# Antibody Fv variants against human CHCHD7

The target is human coiled-coil-helix-coiled-coil-helix domain-containing protein 7 (CHCHD7).

Target sequence: MPSVTQRLRDPDINPCLSESDASTRCLDENNYDRERCSTYFLRYKNCRRFWNSIVMQRRKNGVKPFMPTAAERDEILRAVGNMPY

Starting Fv, with heavy (HC) and light (LC) chains each numbered sequentially: VH: EVQLVESGAEVKKPGSSVKVSCKASGGTFSSYTISWVRQAPGQGPEWMGMIIPVFIRAKYAQKFQGRVTITADDFAGTVYMELSSLRSEDTAMYYCARELWSVFYYFDVWGKGTTVTVSS VL: QSVLTQPPSVSAAPGQKVTISCSGSSSNIGNNYVNWYQQLPGTAPKLLIYDNNKRPSGIPDRFSGSKSGTSATLGITGLQTGDEANYYCGTWDRSHYYGVVFGGGTKLTVL

Folding the sequences together gives this model.
């Protein structure tokens, strides 16, 4: 079974990998002063919310994989038009 | 409602290690930072460190750097704190406490605490 | 020695008002939000005030907080015997040494 770290680094499992990396980079650069990183955390949270809503739609419609692959997510974001997070 | 429950009290010898667990119920770790805070008898709380489980990132107070390790097991819903090279001044009540990682700097839920006693 | 300084004790009669001070520095109180915790005898601390002056749900408005410069103040009006507790301030410290810091605590006695 892959570790928690391996799953969190897999772009097909973690749709918010770049937002997570931006958040952790901000923490490292600011001595974990989380107030200075709040914009990055909000972006990550909104990213998770958006893709969780897509997963729920795909589960209802029987579309697999329930979490879209990285390529499918690029297509979905293109169709939305504006960055939703 | 989220509740935090620490593992049971421990009596340890100087020089040994202790590993205390903190289990969260009624929620997941995806929204939390978990801190470990200790309180020696008659004294104020002392922050030891924290973990942000969704990022698998821990930060420790300098005083404990090198002796403390904080880890998380998302499947078990549990955070662990291990303190090594124990000495008598490590005798204290140990608490886990949470904050929402997107809302900062305060502990809105505390565990009941667990006693670690270090005696020869 | 605690990074944040509080008086060790305060006392007043039921119905009266007290304030509890918390002194720090620019690396902590001066540039960060201050929180207050109540610890009743034999219990874990409980969040009382967050972000300098905000009350969580269930905390009555006779508890108040304020911050000025590098100092914070907890105010309690209409004292009740159930308010006898230790009170701690806490905040983030931006230095590389500390992270979250607390005061040493103030014991409130209601006489």
């Amino acid at each position: 079974m892959p570790s928690v770290t391996q799953r969190l680094r897999d772009p097909d499992i973690n749709p918010c990998l770049s937002e997570s990396d931006a958040s952790t980079r901000c923490l490292d650069e600011n001595n974990y002063d989380r107030e200075r990183c709040s914009t990055y955390f909000l972006r990550y949270k909104n990213c998770r919310r958006f893709w969780n809503s897509i997963v729920m739609q795909r589960r209802k419609n029987g579309v697999k994989p329930f979490m879209p692959t990285a390529a499918e997510r690029d297509e979905i974001l293109r169709a939305v038009g504006n960055m939703p997070y | 409602e989220v509740q935090l429950v620490e593992s049971g009290a421990e009596v340890k010898k100087p020089g040994s290690s202790v590993k205390v667990s903190c289990k969260a119920s009624g929620g997941t770790f995806s929204s939390y930072t978990i801190s470990w805070v200790r309180q020696a008898p008659g004294q104020g709380p002392e922050w030891m460190g924290m973990i942000i489980p969704v990022f698998i990132r821990a930060k420790y107070a300098q005083k404990f750097q090198g002796r403390v390790t904080i880890t998380a097991d998302d499947f078990a819903g549990t955070v662990y704190m291990e303190l090594s090279s124990l000495r008598s001044e490590d005798t204290a009540m140990y608490y886990c406490a949470r904050e929402l990682w997107s809302v900062f700097y305060y502990f809105d839920v505390w565990g009941k605490g667990t006693t670690v006693t270090v005696s020869s | 020695q605690s990074v944040l300084t509080q008086p060790p004790s305060v006392s007043a009669a039921p119905g009266q008002k007290v304030t509890i001070s918390c002194s720090g520095s620019s690396s902590n109180i001066g540039n960060n939000y201050v929180n207050w915790y109540q610890q009743l005898p034999g219990t874990a601390p409980k969040l009382l005030i967050y972000d300098n002056n905000k009350r969580p749900s269930g905390i009555p408005d006779r508890f108040s907080g304020s911050k000025s410069g590098t100092s914070a103040t907890l105010g309690i009006t209409g004292l009740q015997t159930g308010d006898e507790a230790n009170y701690y301030c806490g905040t983030w410290d931006r230095s590389h040494y500390y992270g979250v810091v607390f005061g040493g605590g103030t014991k409130l006695t209601v006489l």

All structures and effects on binding described here are computed predictions, not measurements.

Round 1. HC T33D lowers predicted affinity relative to the starting design. HC T33, in CDR-H1, forms a hydrogen bond with target R34. An aspartate could in principle turn that into a salt bridge, but the variant has no reliable modelled pose, so its contacts cannot be read. One possibility is that a carboxylate here costs more to strip of water than it recovers from the arginine, which is already paired with HC E99. The starting design remains the incumbent.

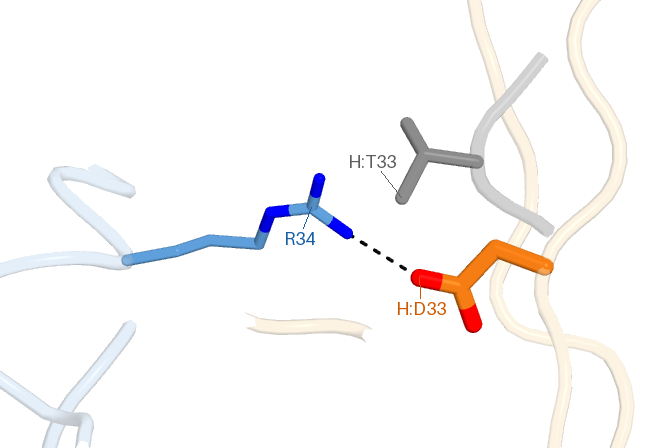
HC T33D beside target R34, with the old side chain in gray, the new one in orange and the target residue in blue. Each close-up shows one of several predicted models, with close polar atoms joined by dashes; the discussion ignores those that don't recur across predictions.

Round 2. With HC T33A, predicted affinity rises sharply. Alanine gives up the threonine's hydrogen bond and only grazes target R34, but the backbones of HC L100 and W101 in CDR-H3 now bond to that arginine. HC S102 also settles against target F41, while HC F55 leaves target F41 and HC F75 leaves target R7. The likely explanation is that a smaller side chain makes room for the arginine to engage CDR-H3, which is worth more than the lost bond. This variant becomes the incumbent.

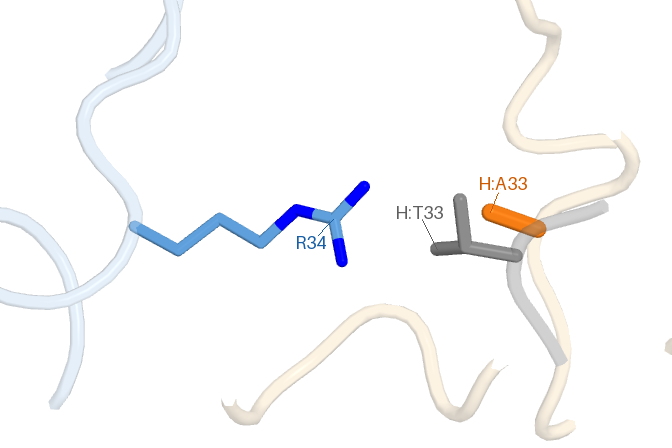
HC T33A beside target R34.

Round 3. LC Y33M leaves the modelled interaction about as strong as before. The CDR-L1 tyrosine makes only glancing contact with target E35, and methionine finds no lasting partner. Among the shifts elsewhere, target N31 gains a hydrogen bond from LC Y98 and loses those from HC K59 and the LC R94 backbone. The aromatic ring appears to contribute little at this edge of the site, and the mutation is not kept.

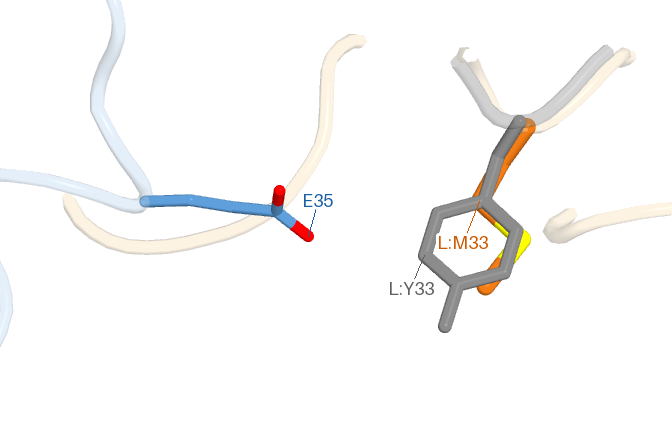
LC Y33M with target E35.

Round 4. HC V54K makes the modelled interaction much weaker. The valine, in CDR-H2, lies just within reach of target L8, S20 and Y44. With lysine the complex cannot be placed with confidence, so any cause is an inference. A long, positively charged side chain may be hard to accommodate beside the largely nonpolar surface that HC F55 and I56 cover. The incumbent keeps its valine.

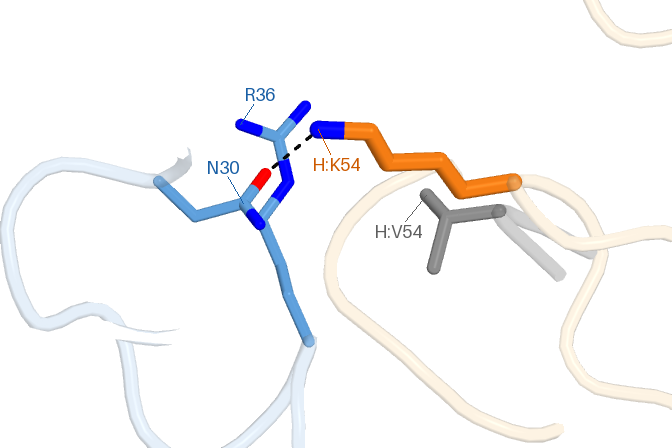
HC V54K, with the previous binder superimposed on the new pose and target N30 and R36 drawn.

Round 5. Predicted affinity falls steeply with HC E99K. The CDR-H3 glutamate forms a salt bridge with target R34, and the mutation puts a positive charge where the arginine had a negative partner. No dependable pose emerges for the variant. Loss of the ion pair, compounded by repulsion, is the natural reading, although a charge reversal cannot separate those effects. HC E99 stays.

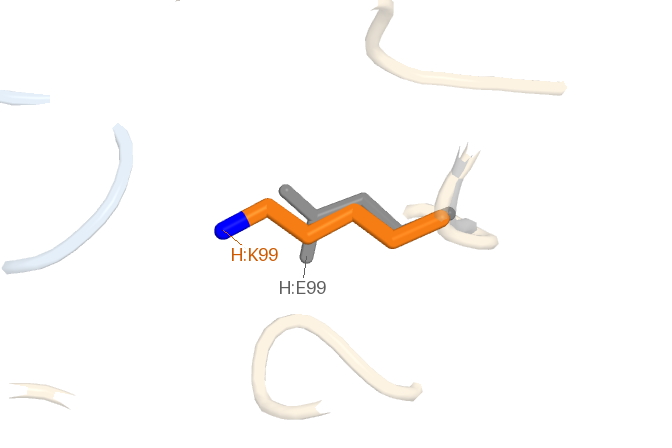
HC E99K, with the previous binder superimposed on the new pose and no target residue near enough to draw.

Round 6. HC A33R brings a large drop in predicted affinity. The incumbent's alanine sits at the very edge of contact with target R34, and the arginine variant's geometry is too uncertain to interpret. Added bulk and a like charge could each disturb the target arginine. Since alanine outperforms threonine and aspartate does worse than threonine, the position seems to suit a small, uncharged residue. Alanine is retained.

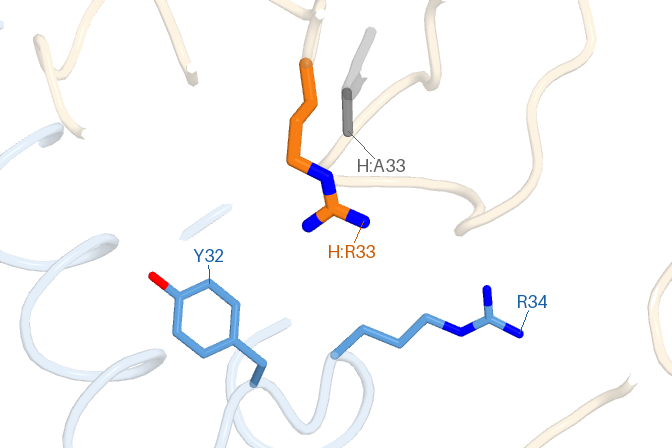
HC A33R with target Y32 and R34.

Round 7. The modelled interaction gets stronger with HC R57K. In CDR-H2, the arginine forms a salt bridge with target D28, lies against target T24 and Y32, and hydrogen-bonds to that threonine. Lysine preserves the salt bridge and the packing but drops the hydrogen bond. The contacts alone do not explain the gain, though a slimmer charged group may fit more easily among these residues. HC R57K joins HC T33A in the incumbent.

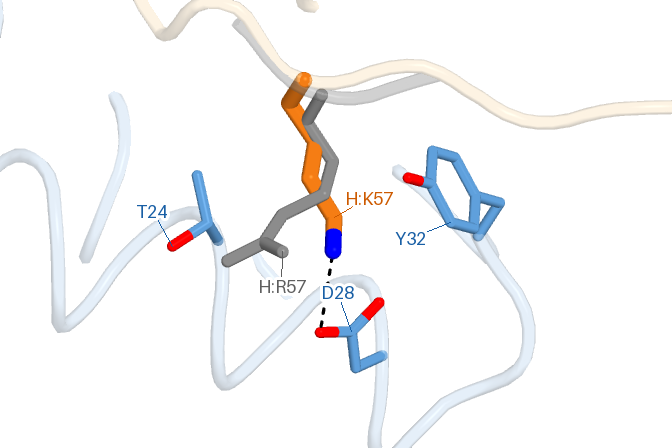
HC R57K among target T24, D28 and Y32.

Round 8. HC I56E/V103Q produces no appreciable change in predicted affinity. In CDR-H2, the isoleucine rests against target V4 and L8, whereas glutamate lies along target T5 and L8 and hydrogen-bonds to the threonine. In CDR-H3, glutamine keeps the backbone bond that valine makes to target R34. Framework residue HC D73 gains a salt bridge with target R7, but LC W92 loses its contact with target Y32, and some hydrogen bonding to target N31 disappears. Gains and losses may cancel, and neither mutation is carried forward.

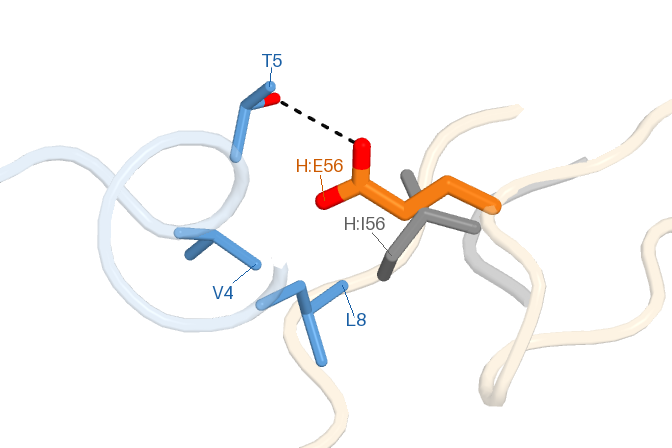
HC I56E with target V4, T5 and L8.

Round 9. Predicted affinity holds roughly level with HC Y105E. The CDR-H3 tyrosine lies against target R34 and hydrogen-bonds to it. Glutamate keeps the packing and forms a salt bridge, but also comes close to the negative charge of target D33. The loop's backbone bonds to the arginine shift too, with HC F104 engaging as HC W101 and V103 let go. Repulsion and rearrangement plausibly offset the new ion pair, and the incumbent stands.

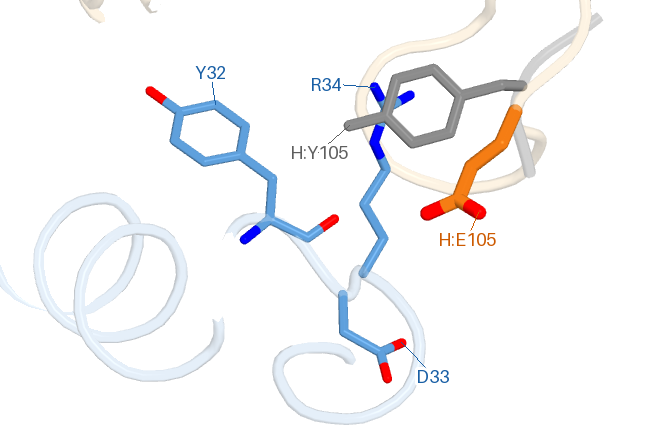
HC Y105E near target Y32, D33 and R34.

Round 10. HC V103D neither strengthens nor weakens the modelled interaction to any clear degree. Both residues bond to target R34 through the backbone, which may be why the side chain matters little. Elsewhere, LC R94 gains a salt bridge with target E35, while the HC W101 backbone releases target R34 and LC H96 no longer rests against target N31. The aspartate itself forms no salt bridge and is not adopted.

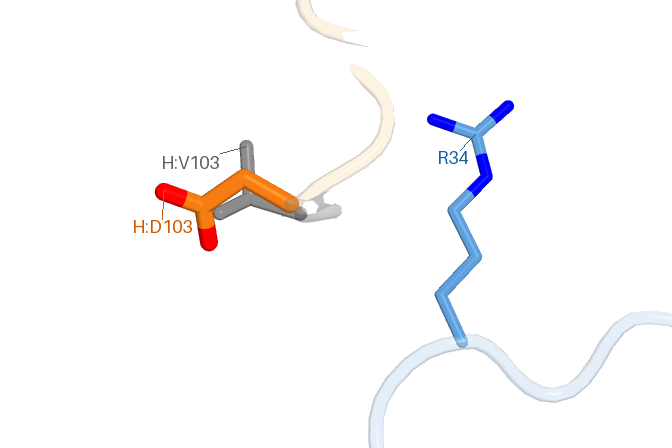
HC V103D beside target R34.

Round 11. HC L100D/V103K together with LC Y98A raises predicted affinity. Both CDR-H3 positions keep their backbone hydrogen bonds to target R34. In CDR-L3, the tyrosine has no persistent target contact, and alanine only brushes target N31. HC F75 gains contact with target M1, while target N31 loses hydrogen bonds from HC K59 and the LC R94 backbone, along with packing from LC H96. These changes offer no clear reason for the improvement. Polar residues might favor the bound shape of CDR-H3, or removing the tyrosine might ease crowding, but no single mutation can be credited. All three enter the incumbent.

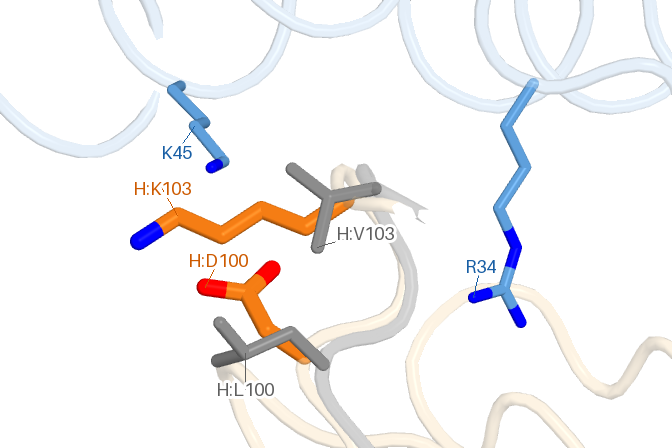
HC L100D/V103K with target R34 and K45.

Round 12. After HC Y105L, the modelled interaction is essentially unchanged in strength. In this incumbent, the tyrosine lies against target R34 and hydrogen-bonds both to it and to the backbone of target Y32. Leucine retains only marginal contact with the arginine. HC M50 also loses its packing against target Y32, as does HC F104 against target E35. The contacts do not explain why this costs so little, but together with round 9 the result suggests that the tyrosine is replaceable despite looking well engaged. The mutation is set aside.

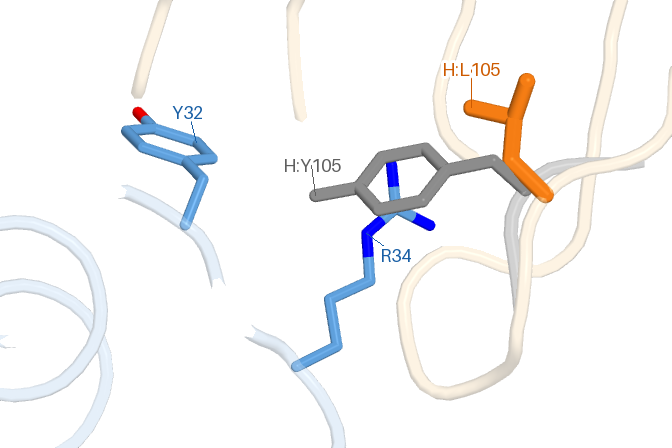
HC Y105L with target Y32 and R34.

Round 13. HC V54Q leaves predicted affinity about where it was. Like valine, glutamine only skims target L8 and Y44. Framework residue HC F75 gains contact with target V4, L8 and I13, while HC F55 leaves target T24, HC I56 leaves target V4, and the HC A58 backbone loses its bond to target Y32. Because a longer, polar but neutral residue is tolerated, the result in round 4 more likely reflects lysine's charge or extra reach than a strict need for valine. The incumbent is unchanged.

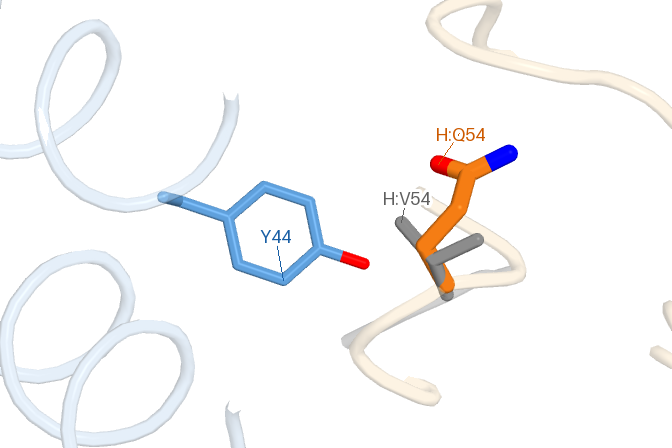
HC V54Q beside target Y44.

Round 14. The modelled interaction gets weaker with HC M50V/K59H plus LC H96N. In CDR-H2, the methionine lies against target Y32, whereas the shorter valine loses that contact and only grazes target R34. Histidine preserves the lysine's packing against target Y32. In CDR-L3, the backbone hydrogen bond from LC H96 to target N31 fades to slight contact with asparagine in its place. Elsewhere, HC F55 reaches target F41 and HC K57 bonds to target Y32, and the losses at HC F55, I56 and A58 seen in round 13 recur. A looser hold on target N31 and Y32 is a plausible cause. However, the mutations are not tested separately, and the methionine contact also vanishes in round 12 without a clear penalty. None is kept.

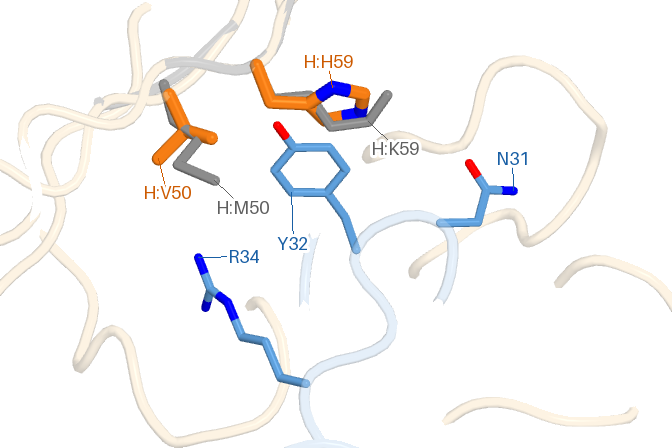
HC M50V/K59H with target N31, Y32 and R34.

The best design overall is the incumbent from round 11, carrying HC T33A/R57K/L100D/V103K and LC Y98A. Its predicted affinity is far above that of the starting design, and its interface is modelled with confidence.

Final sequence: VH: EVQLVESGAEVKKPGSSVKVSCKASGGTFSSYAISWVRQAPGQGPEWMGMIIPVFIKAKYAQKFQGRVTITADDFAGTVYMELSSLRSEDTAMYYCAREDWSKFYYFDVWGKGTTVTVSS VL: QSVLTQPPSVSAAPGQKVTISCSGSSSNIGNNYVNWYQQLPGTAPKLLIYDNNKRPSGIPDRFSGSKSGTSATLGITGLQTGDEANYYCGTWDRSHYAGVVFGGGTKLTVL

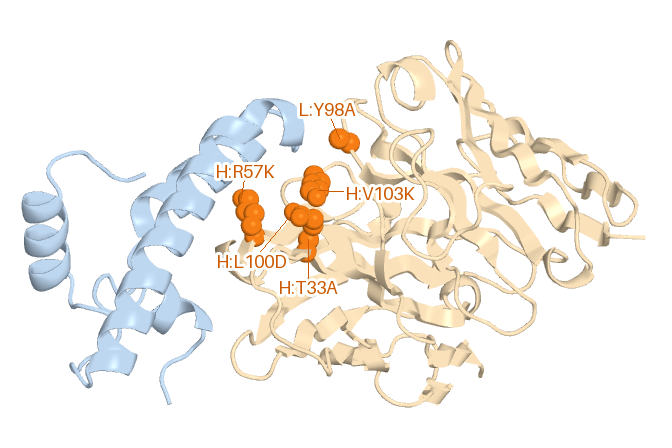
The whole final complex, with the target in pale blue, the binder in pale orange and the side chains that differ from the start as orange spheres.

The predictions favor a binder organized around target R34. That arginine is best served by an acidic partner at HC 99, backbone hydrogen bonds from CDR-H3, and a small, neutral residue at HC 33, where alanine is the best of those tried. The side chains at HC 103 and 105 are more open to change, and an added acid at either brings no predicted gain alone. HC D100 and K103 with LC A98 are supported only as a set.

In CDR-H2, the predictions favor lysine over arginine at HC 57, paired with target D28. Other preferences rest mainly on the modelled contacts. The aromatic HC F55 and W101 cover the helical surface running from target S20 to T24 and from F41 to K45, while HC I56 and F75 meet the target's N-terminal segment. HC M50, K57 and K59 and LC W92 surround target Y32 with long or aromatic side chains. LC R94 supplies a positive charge for target D33 and E35, and the neighboring CDR-L3 backbone holds target N31.

The predictions disfavor bulk or charge at HC 33, lysine at HC 54 or 99, and the combination of HC M50V/K59H with LC H96N beside the target's N31 and Y32 loop.